The starting design was an antibody Fv modelled against an RHS repeat protein from Alphaproteobacteria, possibly just one domain of it.

Target sequence: MANKRITDLQAKTLPYAGGEVGVVDDGTTTYRADLRYWGLANAAMTYNPDGTMATLTKAGRTTTFTYTDGVLTGTSDGAVSRTFGYDGSGRMTSVTVS

Starting heavy chain (HC) and light chain (LC) variable domains: VH: QVQLQESGPGLVAPSQSLSITCTVSGFSLTDYSVNWVRQPPGKGLEWLGMIRADGNEYYNSALKSRLSISKDNSKSQVFLKMNSLHTDDTARYYCARLYRYNLDYWGQGTTVTVSS VL: DIVLTQSPASLSASVGETVTITCRASGNIDDRLAWYQQKQGKSPQLLVYYASNLEDGVPSRFSGSGSGTQYSLKINSLQPDDFGSYYCQHHENYRITFGGGTKLEIK

The predicted pose of the binder on its target:
């Protein structure tokens, strides 16, 4: 069986059944990974007194949520920050990543 | 617990200026915007303006030329100034906190009477 | 600028009745409408936000409805504590507008 590049593989059709696997590589070893856990992990949340989410901890990384007037204006996990912009009617119009 | 309290002069002569202070507790002025609303005796509510958490100011267009809103974040105080008072400016003046585009907490209000 | 017209301006009703107060906007406000109750001598209190959502602690006999330019506040089984003034409110472009108010008196 010949080796294949990832781009040579057949695309799997939606919806996924929930047993699909992916490939991850750490520079030394190639591993198979269960796609159900790709970007999903057990999560722990904390909340502000008004019931809005304050933090989300997933896969050892904590995201902090920032609010102005009770409206979400930003998130940060220490590596990536997002700022959400709104128009004068309160509709979200931008996400700025930094 | 969120609280707002207005403090004003009570009685002011026509053509003078009105200054009212809103002292807040239970929240930070860097996280929440504060609005000013007035109510003449026996009449309805009239929005005057707001100062946003970021310091930007917005005013009722009909009154904008006479109004100024400012704040001191470290003292938890918001200030309303209105110039060139008329007897029609007699009202109860409220400050109120903005939460998700609505006014969820209000002060008790302070009555200002404009009279010679 | 959006103008809010409330009707009726005043209303008398008996305990146990159901009343409806209306708020008409001069243009489509897309449910950006709130209702406030003001009892005699007190500050206004938020009842309903985004046209139909009850604020926490508000009795379920209050309900908001409507869309576009036409909105209503309904009070089922009127209680003595419900009399006072009611205001609709719209927000847009960092500005707030109130309706003219409706005074509800118990007969």
């Amino acid at each position: 069986m010949a080796n294949k590049r990832i781009t040579d593989l057949q695309a799997k059709t939606l919806p996924y059944a929930g047993g699909e696997v992916g490939v991850v590589d750490d520079g030394t070893t190639t591993y198979r990974a269960d796609l159900r856990y790709w970007g999903l992990a057990n999560a722990a949340m904390t909340y502000n007194p008004d019931g809005t989410m304050a933090t989300l901890t997933k896969a050892g990384r904590t995201t902090t949520f920032t609010y102005t007037d009770g409206v979400l204006t930003g998130t940060s996990d220490g590596a990536v920050s997002r700022t959400f912009g709104y128009d004068g009617s309160g509709r979200m119009t931008s996400v700025t990543v930094s | 617990q969120v609280q707002l309290q207005e403090s004003g002069p009570g009685l002011v002569a026509p053509s003078q200026s009105l200054s009212i202070t809103c002292t807040v507790s239970g929240f930070s002025l860097t996280d929440y915007s504060v609005n000013w609303v007035r109510q003449p005796p026996g009449k309805g509510l009239e929005w005057l303006g707001m100062i946003r958490a970021d310091g930007n100011e917005y005013y009722n267009s009909a009154l904008k030329s006479r109004l100024s809103i400012s704040k001191d974040n470290s003292k938890s105080q918001v200030f309303l100034k209105m110039n060139s008072l008329h007897t029609d400016d007699t009202a109860r003046y409220y400050c109120a906190r903005l939460y998700r585009y609505n006014l969820d907490y209000w002060g008790q209000g302070t009555t200002v009477t404009v009279s010679s | 600028d959006i103008v809010l017209t409330q009707s009726p301006a005043s209303l008398s009703a008996s305990v146990g009745e159901t009343v409806t107060i209306t708020c008409r906007a001069s243009g489509n406000i897309d449910d950006r409408l709130a209702w406030y109750q003001q009892k005699q001598g007190k500050s206004p209190q938020l009842l309903v936000y985004y046209a139909s959502n009850l604020e926490d602690g508000v009795p379920s006999r209050f309900s908001g409805s409507g869309s576009g330019t036409q909105y209503s506040l309904k009070i089922n089984s009127l209680q003595p504590d419900d009399f006072g003034s009611y205001y609709c409110q719209h927000h847009e472009n960092y500005r707030i507008t109130f309706g003219g108010g409706t005074k509800l008196e118990i007969k």

Numbering runs sequentially along each chain. Binder residues are marked HC or LC, and unmarked residues belong to the target. All structures and outcomes here were computed, and none has been tested experimentally.

The heavy chain gathered around target Asp69. HC Asp31, Ser33 and Arg100 hydrogen-bonded to it, HC Arg52 formed a salt bridge with it, and HC Tyr32 and Leu98 packed against it. HC Tyr99 reached Asp50, while HC Tyr101 lay on Val71 and Gly90. The light chain met a second loop, with LC Asn93 at Gly88 and LC Arg32 at Ser89. This design was the first baseline, the best so far, against which edits were judged.

The first trial put asparagine in place of HC Tyr32, which packed on Asp69, and isoleucine in place of LC Tyr94, which grazed Tyr86. The pair seemed to leave predicted affinity lower. No reliable pose emerged, so there were no new contacts to read, and the loss could not be assigned to either edit.

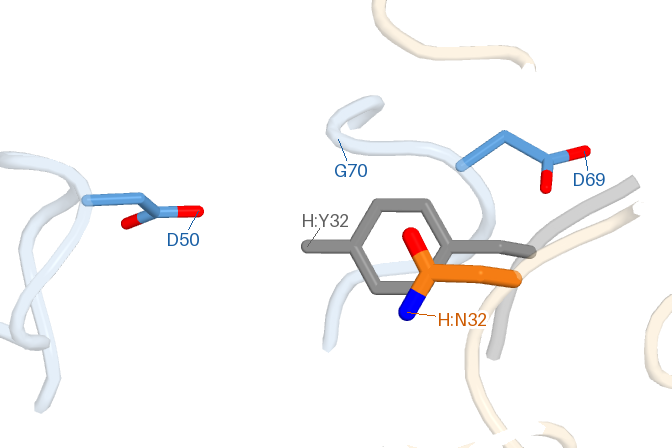
Asparagine in place of HC Tyr32 near Asp50, Asp69 and Gly70, with the old side chain gray, the new one orange and target residues blue. The close-ups each come from a single predicted structure, whose polar contacts are dashed; the text follows the consensus of the predictions, so the two can differ.

Next came asparagine in place of LC Tyr94, again changing the residue that grazed Tyr86. The effect on predicted binding was negative. The asparagine found no stable contact. HC Tyr101 gained a hydrogen bond to the Gly90 backbone, but HC Tyr99 lost its bond to Asp50 and HC Arg100 its packing on Gly70. The aromatic ring may have helped position the binder despite touching so little.

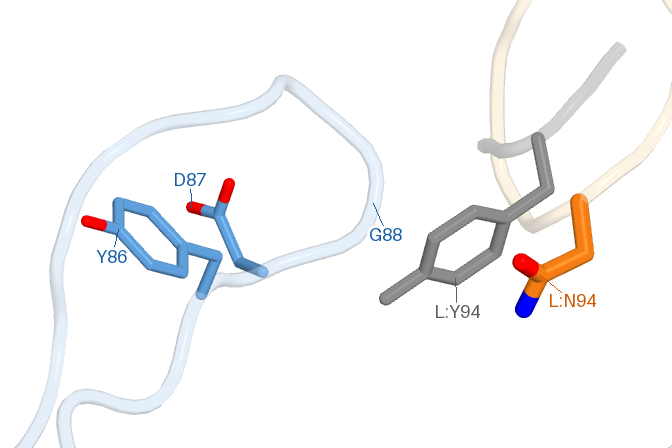
Asparagine in place of LC Tyr94, with Tyr86, Asp87 and Gly88.

Leucine in place of HC Asp31 changed a residue that bonded to Asp69 backbone to backbone. The bottom line was that predicted binding was essentially unaffected. Leucine made the same bond, probably because a main-chain contact asks little of the side chain.

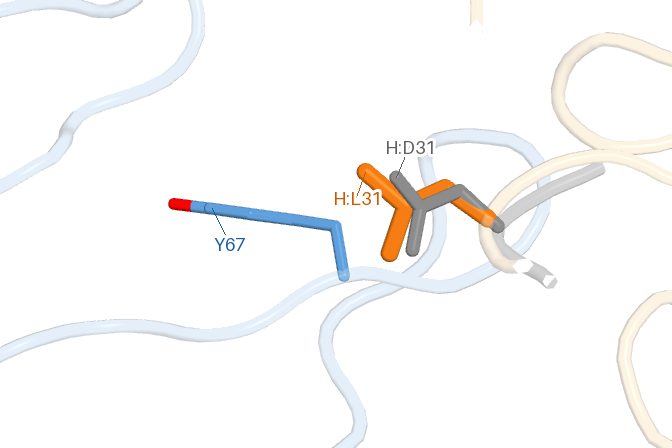
Leucine in place of HC Asp31, with Tyr67.

Phenylalanine in place of HC Tyr99 removed the hydroxyl from a residue that hydrogen-bonded to Asp50 and packed on Asp50 and Gly70. Against the baseline, the variant was predicted to bind tighter, and it became the new baseline. The ring kept its packing and added Thr52, while HC Tyr32 took over hydrogen bonding to Asp50. This spot apparently suited a plain ring, with a neighbor satisfying the carboxylate.

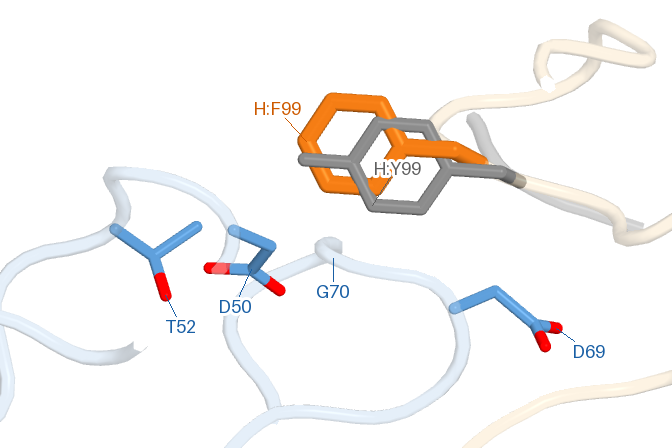
Phenylalanine in place of HC Tyr99, with Asp50, Thr52, Asp69 and Gly70.

The next edit was glutamate in place of HC Leu98, which packed on Asp69. Once it was in the sequence, predicted affinity was about unchanged, and the baseline stood. The glutamate brought like charge close to Asp69. Meanwhile LC Asn93 and Tyr94 gained backbone bonds to Ser89 and Gly88, as LC Asp30 lost a salt bridge to Arg91 and LC Glu92 a bond to Ser89. The contacts did not clearly explain why the repulsion was tolerated.

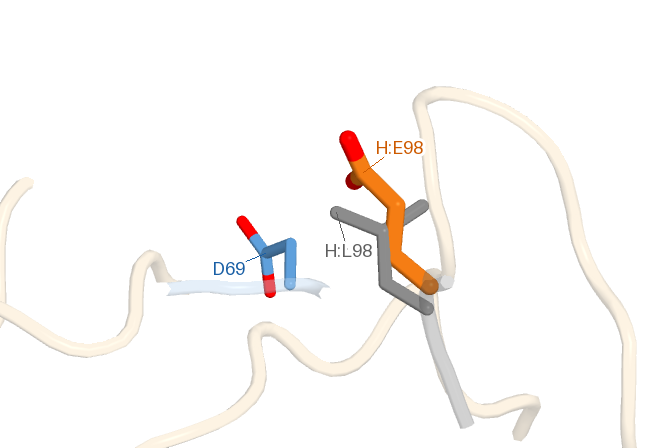
Glutamate in place of HC Leu98, with Asp69.

One trial combined asparagine in place of HC Arg52, the salt-bridge partner of Asp69, with glycine in place of LC Arg32, which packed on Ser89 near Arg91. Predicted affinity turned out far lower, and the model could not place the binder with confidence. Weakening the hold on both target loops at once was a plausible cause, though the two edits could not be separated.

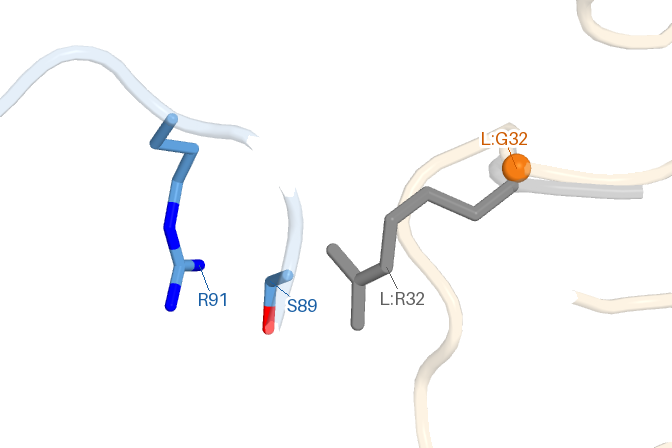
Glycine in place of LC Arg32, laid onto the earlier design's pose, with Ser89 and Arg91.

Another pair put threonine in place of both HC Arg100 and LC Arg32. The former bonded to the backbones of Asp69 and Gly70 and packed on Gly70, while the latter rested on Ser89. These edits appeared to leave predicted affinity lower. HC Thr100 kept the Asp69 bond but traded Gly70 for packing on Val71, and LC Thr32 made no lasting contact. Other light-chain contacts shifted as they had with HC Glu98. Threonine may have been too short at either site.

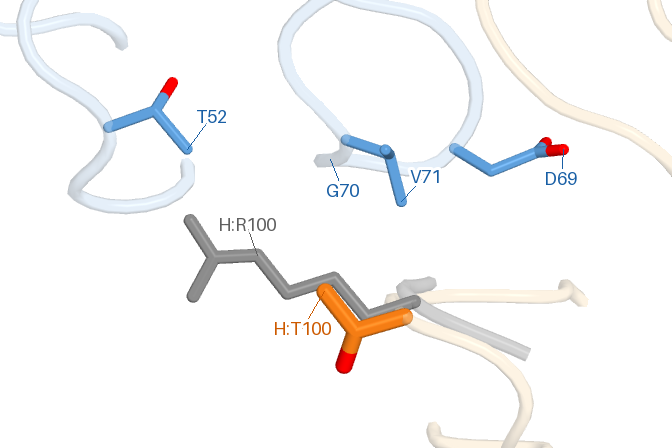
Threonine in place of HC Arg100, with Thr52, Asp69, Gly70 and Val71.

Valine in place of HC Asp31 revisited the backbone contact with Asp69. The effect on predicted binding was neutral, and the edit was not kept. The backbone bond survived, although LC Asp30 lost its salt bridge to Arg91. As with leucine, the side chain here seemed to matter little.

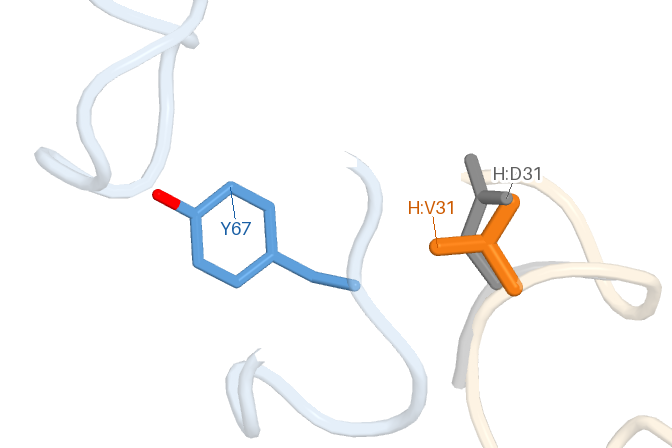
Valine in place of HC Asp31, with Tyr67.

Leucine in place of HC Arg100 altered the residue spanning Asp69 and Gly70, this time alone. The net result was poorer predicted binding. Leucine kept the Asp69 backbone bond and packed on Gly70, but the hydrogen bond to the Gly70 backbone disappeared, as did the HC Arg52 salt bridge. Threonine had also missed that Gly70 bond, suggesting a need for a long side chain that can donate hydrogen bonds.

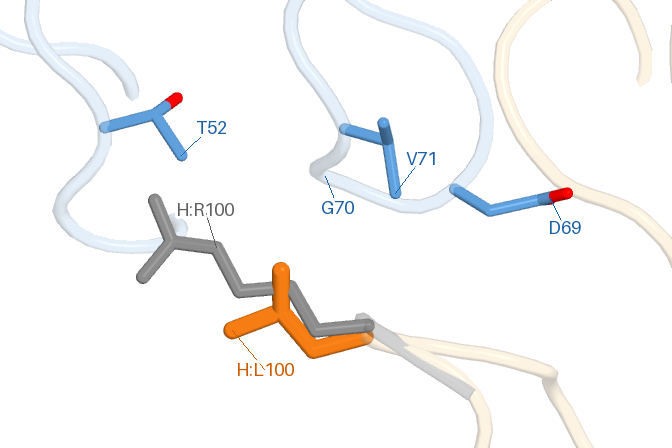
Leucine in place of HC Arg100, with Thr52, Asp69, Gly70 and Val71.

The following trial put proline in place of HC Ala53, which brushed Thr68, and serine in place of LC His91, which brushed Ser89. Compared with the baseline, this variant was expected to bind tighter, and both edits were carried forward. The proline packed on Thr68, while the serine lightly touched Gly88 and Ser89. LC Glu92 gained a salt bridge to Arg91, LC Asn93 a backbone bond to Ser89, and HC Tyr101 packing on Ser89. Proline may have filled a gap and the smaller serine let the loop settle, but neither was tested alone.

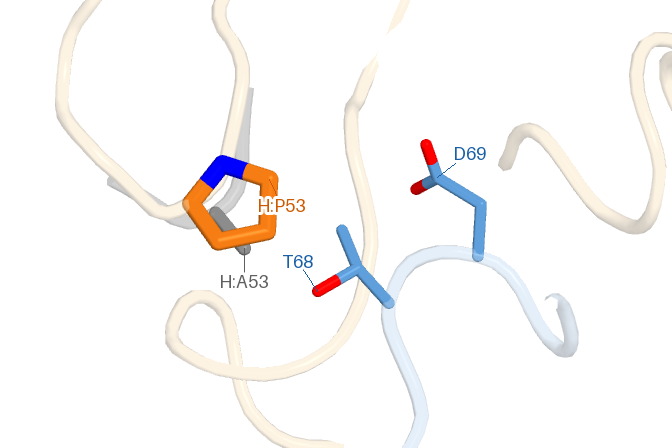
Proline in place of HC Ala53, with Thr68 and Asp69.

Tyrosine in place of LC Ile96 changed a residue with no stable target contact. With it in the sequence, predicted affinity was higher, and the variant became the baseline. The tyrosine made no stable contact either, but LC Arg32 gained packing on Arg91 while HC Tyr101 lost its packing on Ser89. The benefit was presumably indirect, perhaps through support of the binding loops, and the contacts alone did not account for it.

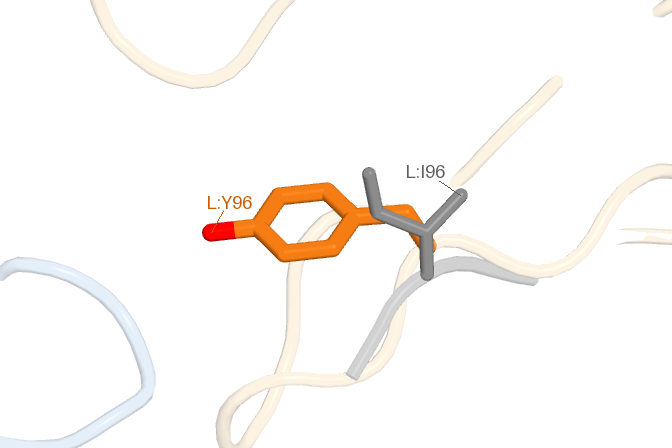
Tyrosine in place of LC Ile96, with no target residue close enough to be drawn.

Then came isoleucine in place of HC Ser33, which hydrogen-bonded to Asp69 through both backbone and side chain. Computed affinity turned out far lower, with no trustworthy pose. Isoleucine has no hydroxyl to offer and is bulkier, so it probably both removed a bond and crowded the aspartate.

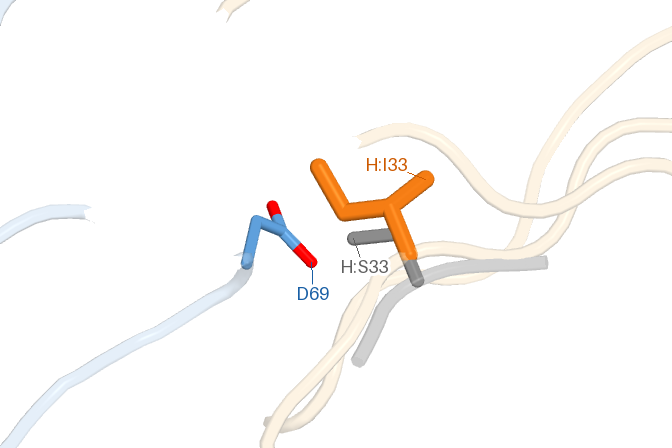
Isoleucine in place of HC Ser33, laid onto the earlier design's pose, with Asp69.

Glutamine in place of LC Asn93 lengthened a residue whose backbone bonded to Gly88 and Ser89. This seemed to leave predicted affinity where it was, so the baseline stayed. Both bonds persisted, consistent with the main chain doing the work.

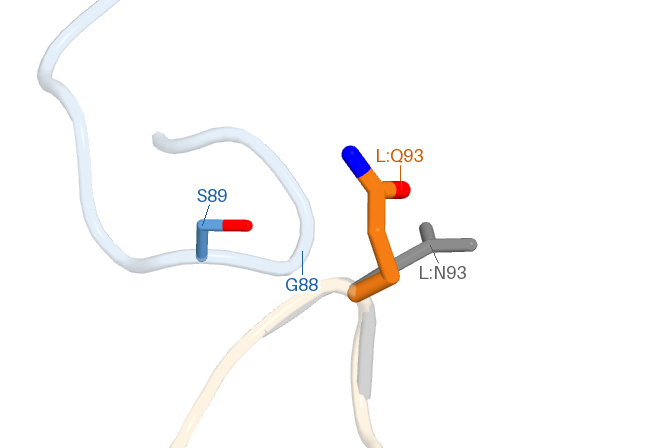
Glutamine in place of LC Asn93, with Gly88 and Ser89.

Phenylalanine in place of LC Tyr94 changed a residue that by now packed on Gly88 and bonded to it backbone to backbone. The effect on modelled binding was neutral, and tyrosine was retained. Phenylalanine reproduced both contacts, so the hydroxyl looked dispensable.

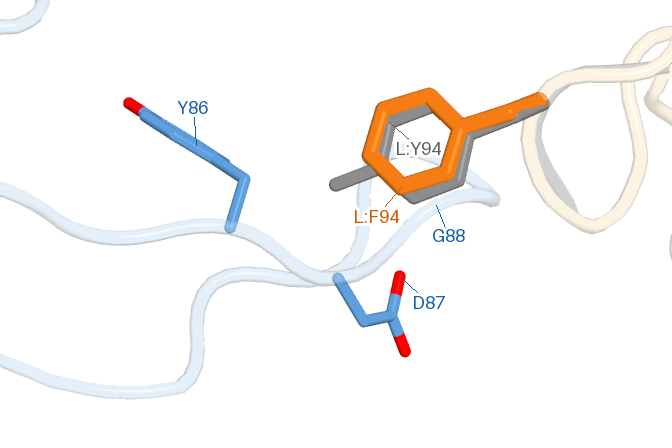
Phenylalanine in place of LC Tyr94, with Tyr86, Asp87 and Gly88.

Tryptophan in place of LC Tyr94 set a larger ring at the same Gly88 contact. On balance, predicted binding was unaffected, and the baseline held. Tryptophan kept the existing contacts and also packed on Asp87, to no evident benefit. Given the earlier result with asparagine, the position seemed to favor an aromatic ring without much preference among them.

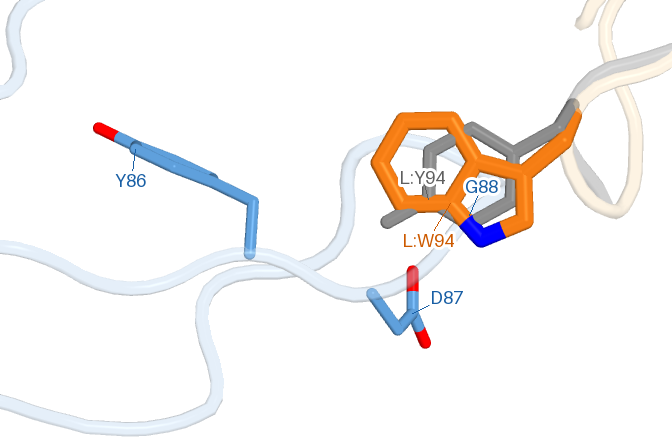
Tryptophan in place of LC Tyr94, with Tyr86, Asp87 and Gly88.

Aspartate in place of HC Tyr32 replaced a residue that hydrogen-bonded to Asp50 and packed on Asp69. Relative to the baseline, the variant was predicted to bind more weakly. The aspartate bonded to the Asp69 backbone but brought like charge close and no longer reached Asp50. HC Phe99 exchanged packing on Thr52 for Asp69. Lost reach and packing probably contributed alongside repulsion, which would also fit the earlier pair containing asparagine here.

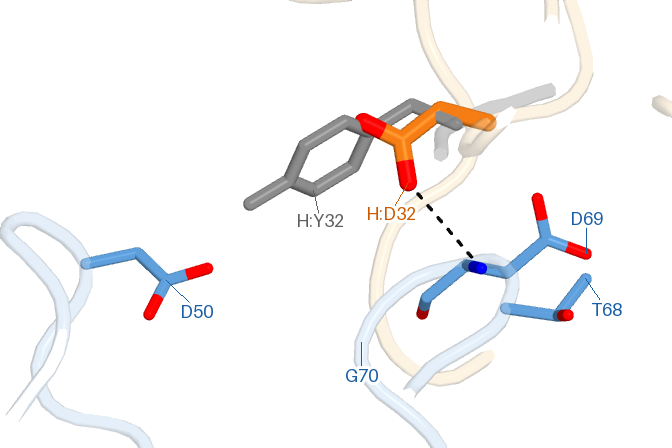
Aspartate in place of HC Tyr32, with Asp50, Thr68, Asp69 and Gly70.

Aspartate in place of LC Glu92 shortened a side chain at a position that bonded to Ser89 and formed a salt bridge with Arg91. Once this edit was made, expected affinity was far lower. The Ser89 bond remained, but the salt bridge was gone, and LC Arg32 lost its hold on Ser89 and Arg91. Glutamate's extra methylene probably let its charge reach Arg91 and offset the repulsion between the two arginines.

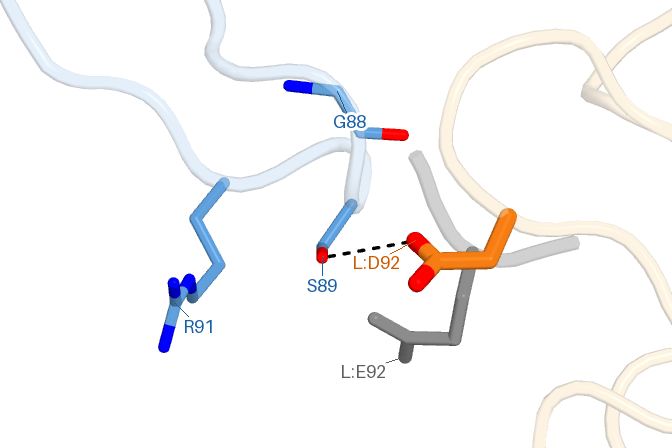
Aspartate in place of LC Glu92, with Gly88, Ser89 and Arg91.

Tryptophan in place of LC Arg32 changed a residue that bonded to the Ser89 backbone and packed on Ser89 and Arg91, despite sharing the latter's charge. Predicted affinity came out far lower. Tryptophan only skimmed Ser89, and LC Glu92 lost both its Ser89 bond and its salt bridge. LC Arg32 and Glu92 therefore appeared to work as a unit, a reading compatible with the earlier pairs carrying glycine or threonine here.

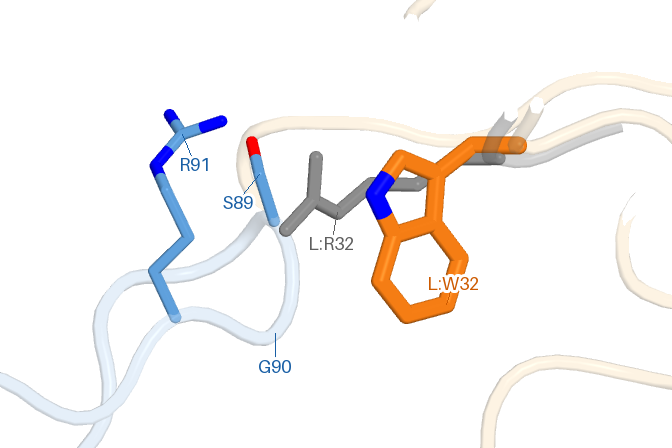
Tryptophan in place of LC Arg32, with Ser89, Gly90 and Arg91.

The best design overall carried HC Pro53, HC Phe99, LC Ser91 and LC Tyr96. It was predicted to bind far better than the start, with a confidently modelled interface.

Final sequences: VH: QVQLQESGPGLVAPSQSLSITCTVSGFSLTDYSVNWVRQPPGKGLEWLGMIRPDGNEYYNSALKSRLSISKDNSKSQVFLKMNSLHTDDTARYYCARLFRYNLDYWGQGTTVTVSS VL: DIVLTQSPASLSASVGETVTITCRASGNIDDRLAWYQQKQGKSPQLLVYYASNLEDGVPSRFSGSGSGTQYSLKINSLQPDDFGSYYCQHSENYRYTFGGGTKLEIK

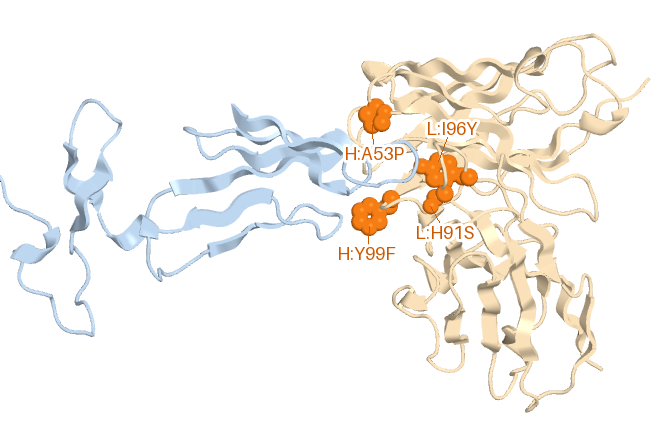
The whole final complex, with the target pale blue, the binder pale orange and side chains that differ from the start as orange spheres.

The predictions favored a binder that held two target loops together. Around Asp69 and Gly70, they favored a small hydroxyl-bearing residue at HC 33, a long hydrogen-bond donor such as arginine at HC 100, and tyrosine at HC 32 to reach Asp50. Phenylalanine suited HC 99, against Asp50, Thr52 and Gly70. HC Arg52 supplied the countercharge to Asp69, though it was never edited alone.

From Gly88 to Arg91, they favored arginine at LC 32 together with glutamate at LC 92, and an aromatic ring at LC 94. Tyrosine at LC 96 helped without a steady contact, while HC Pro53 and LC Ser91 were supported only as a pair. HC 31 and LC 93, which bound through their backbones, tolerated the substitutions tried, as did HC 98.

The changes to avoid, by these predictions, were branched bulk at HC 33, a short acid at HC 32, loss of the arginine at HC 100 or LC 32, a small polar residue at LC 94, and shortening of the glutamate at LC 92, where the same charge with less reach was not enough.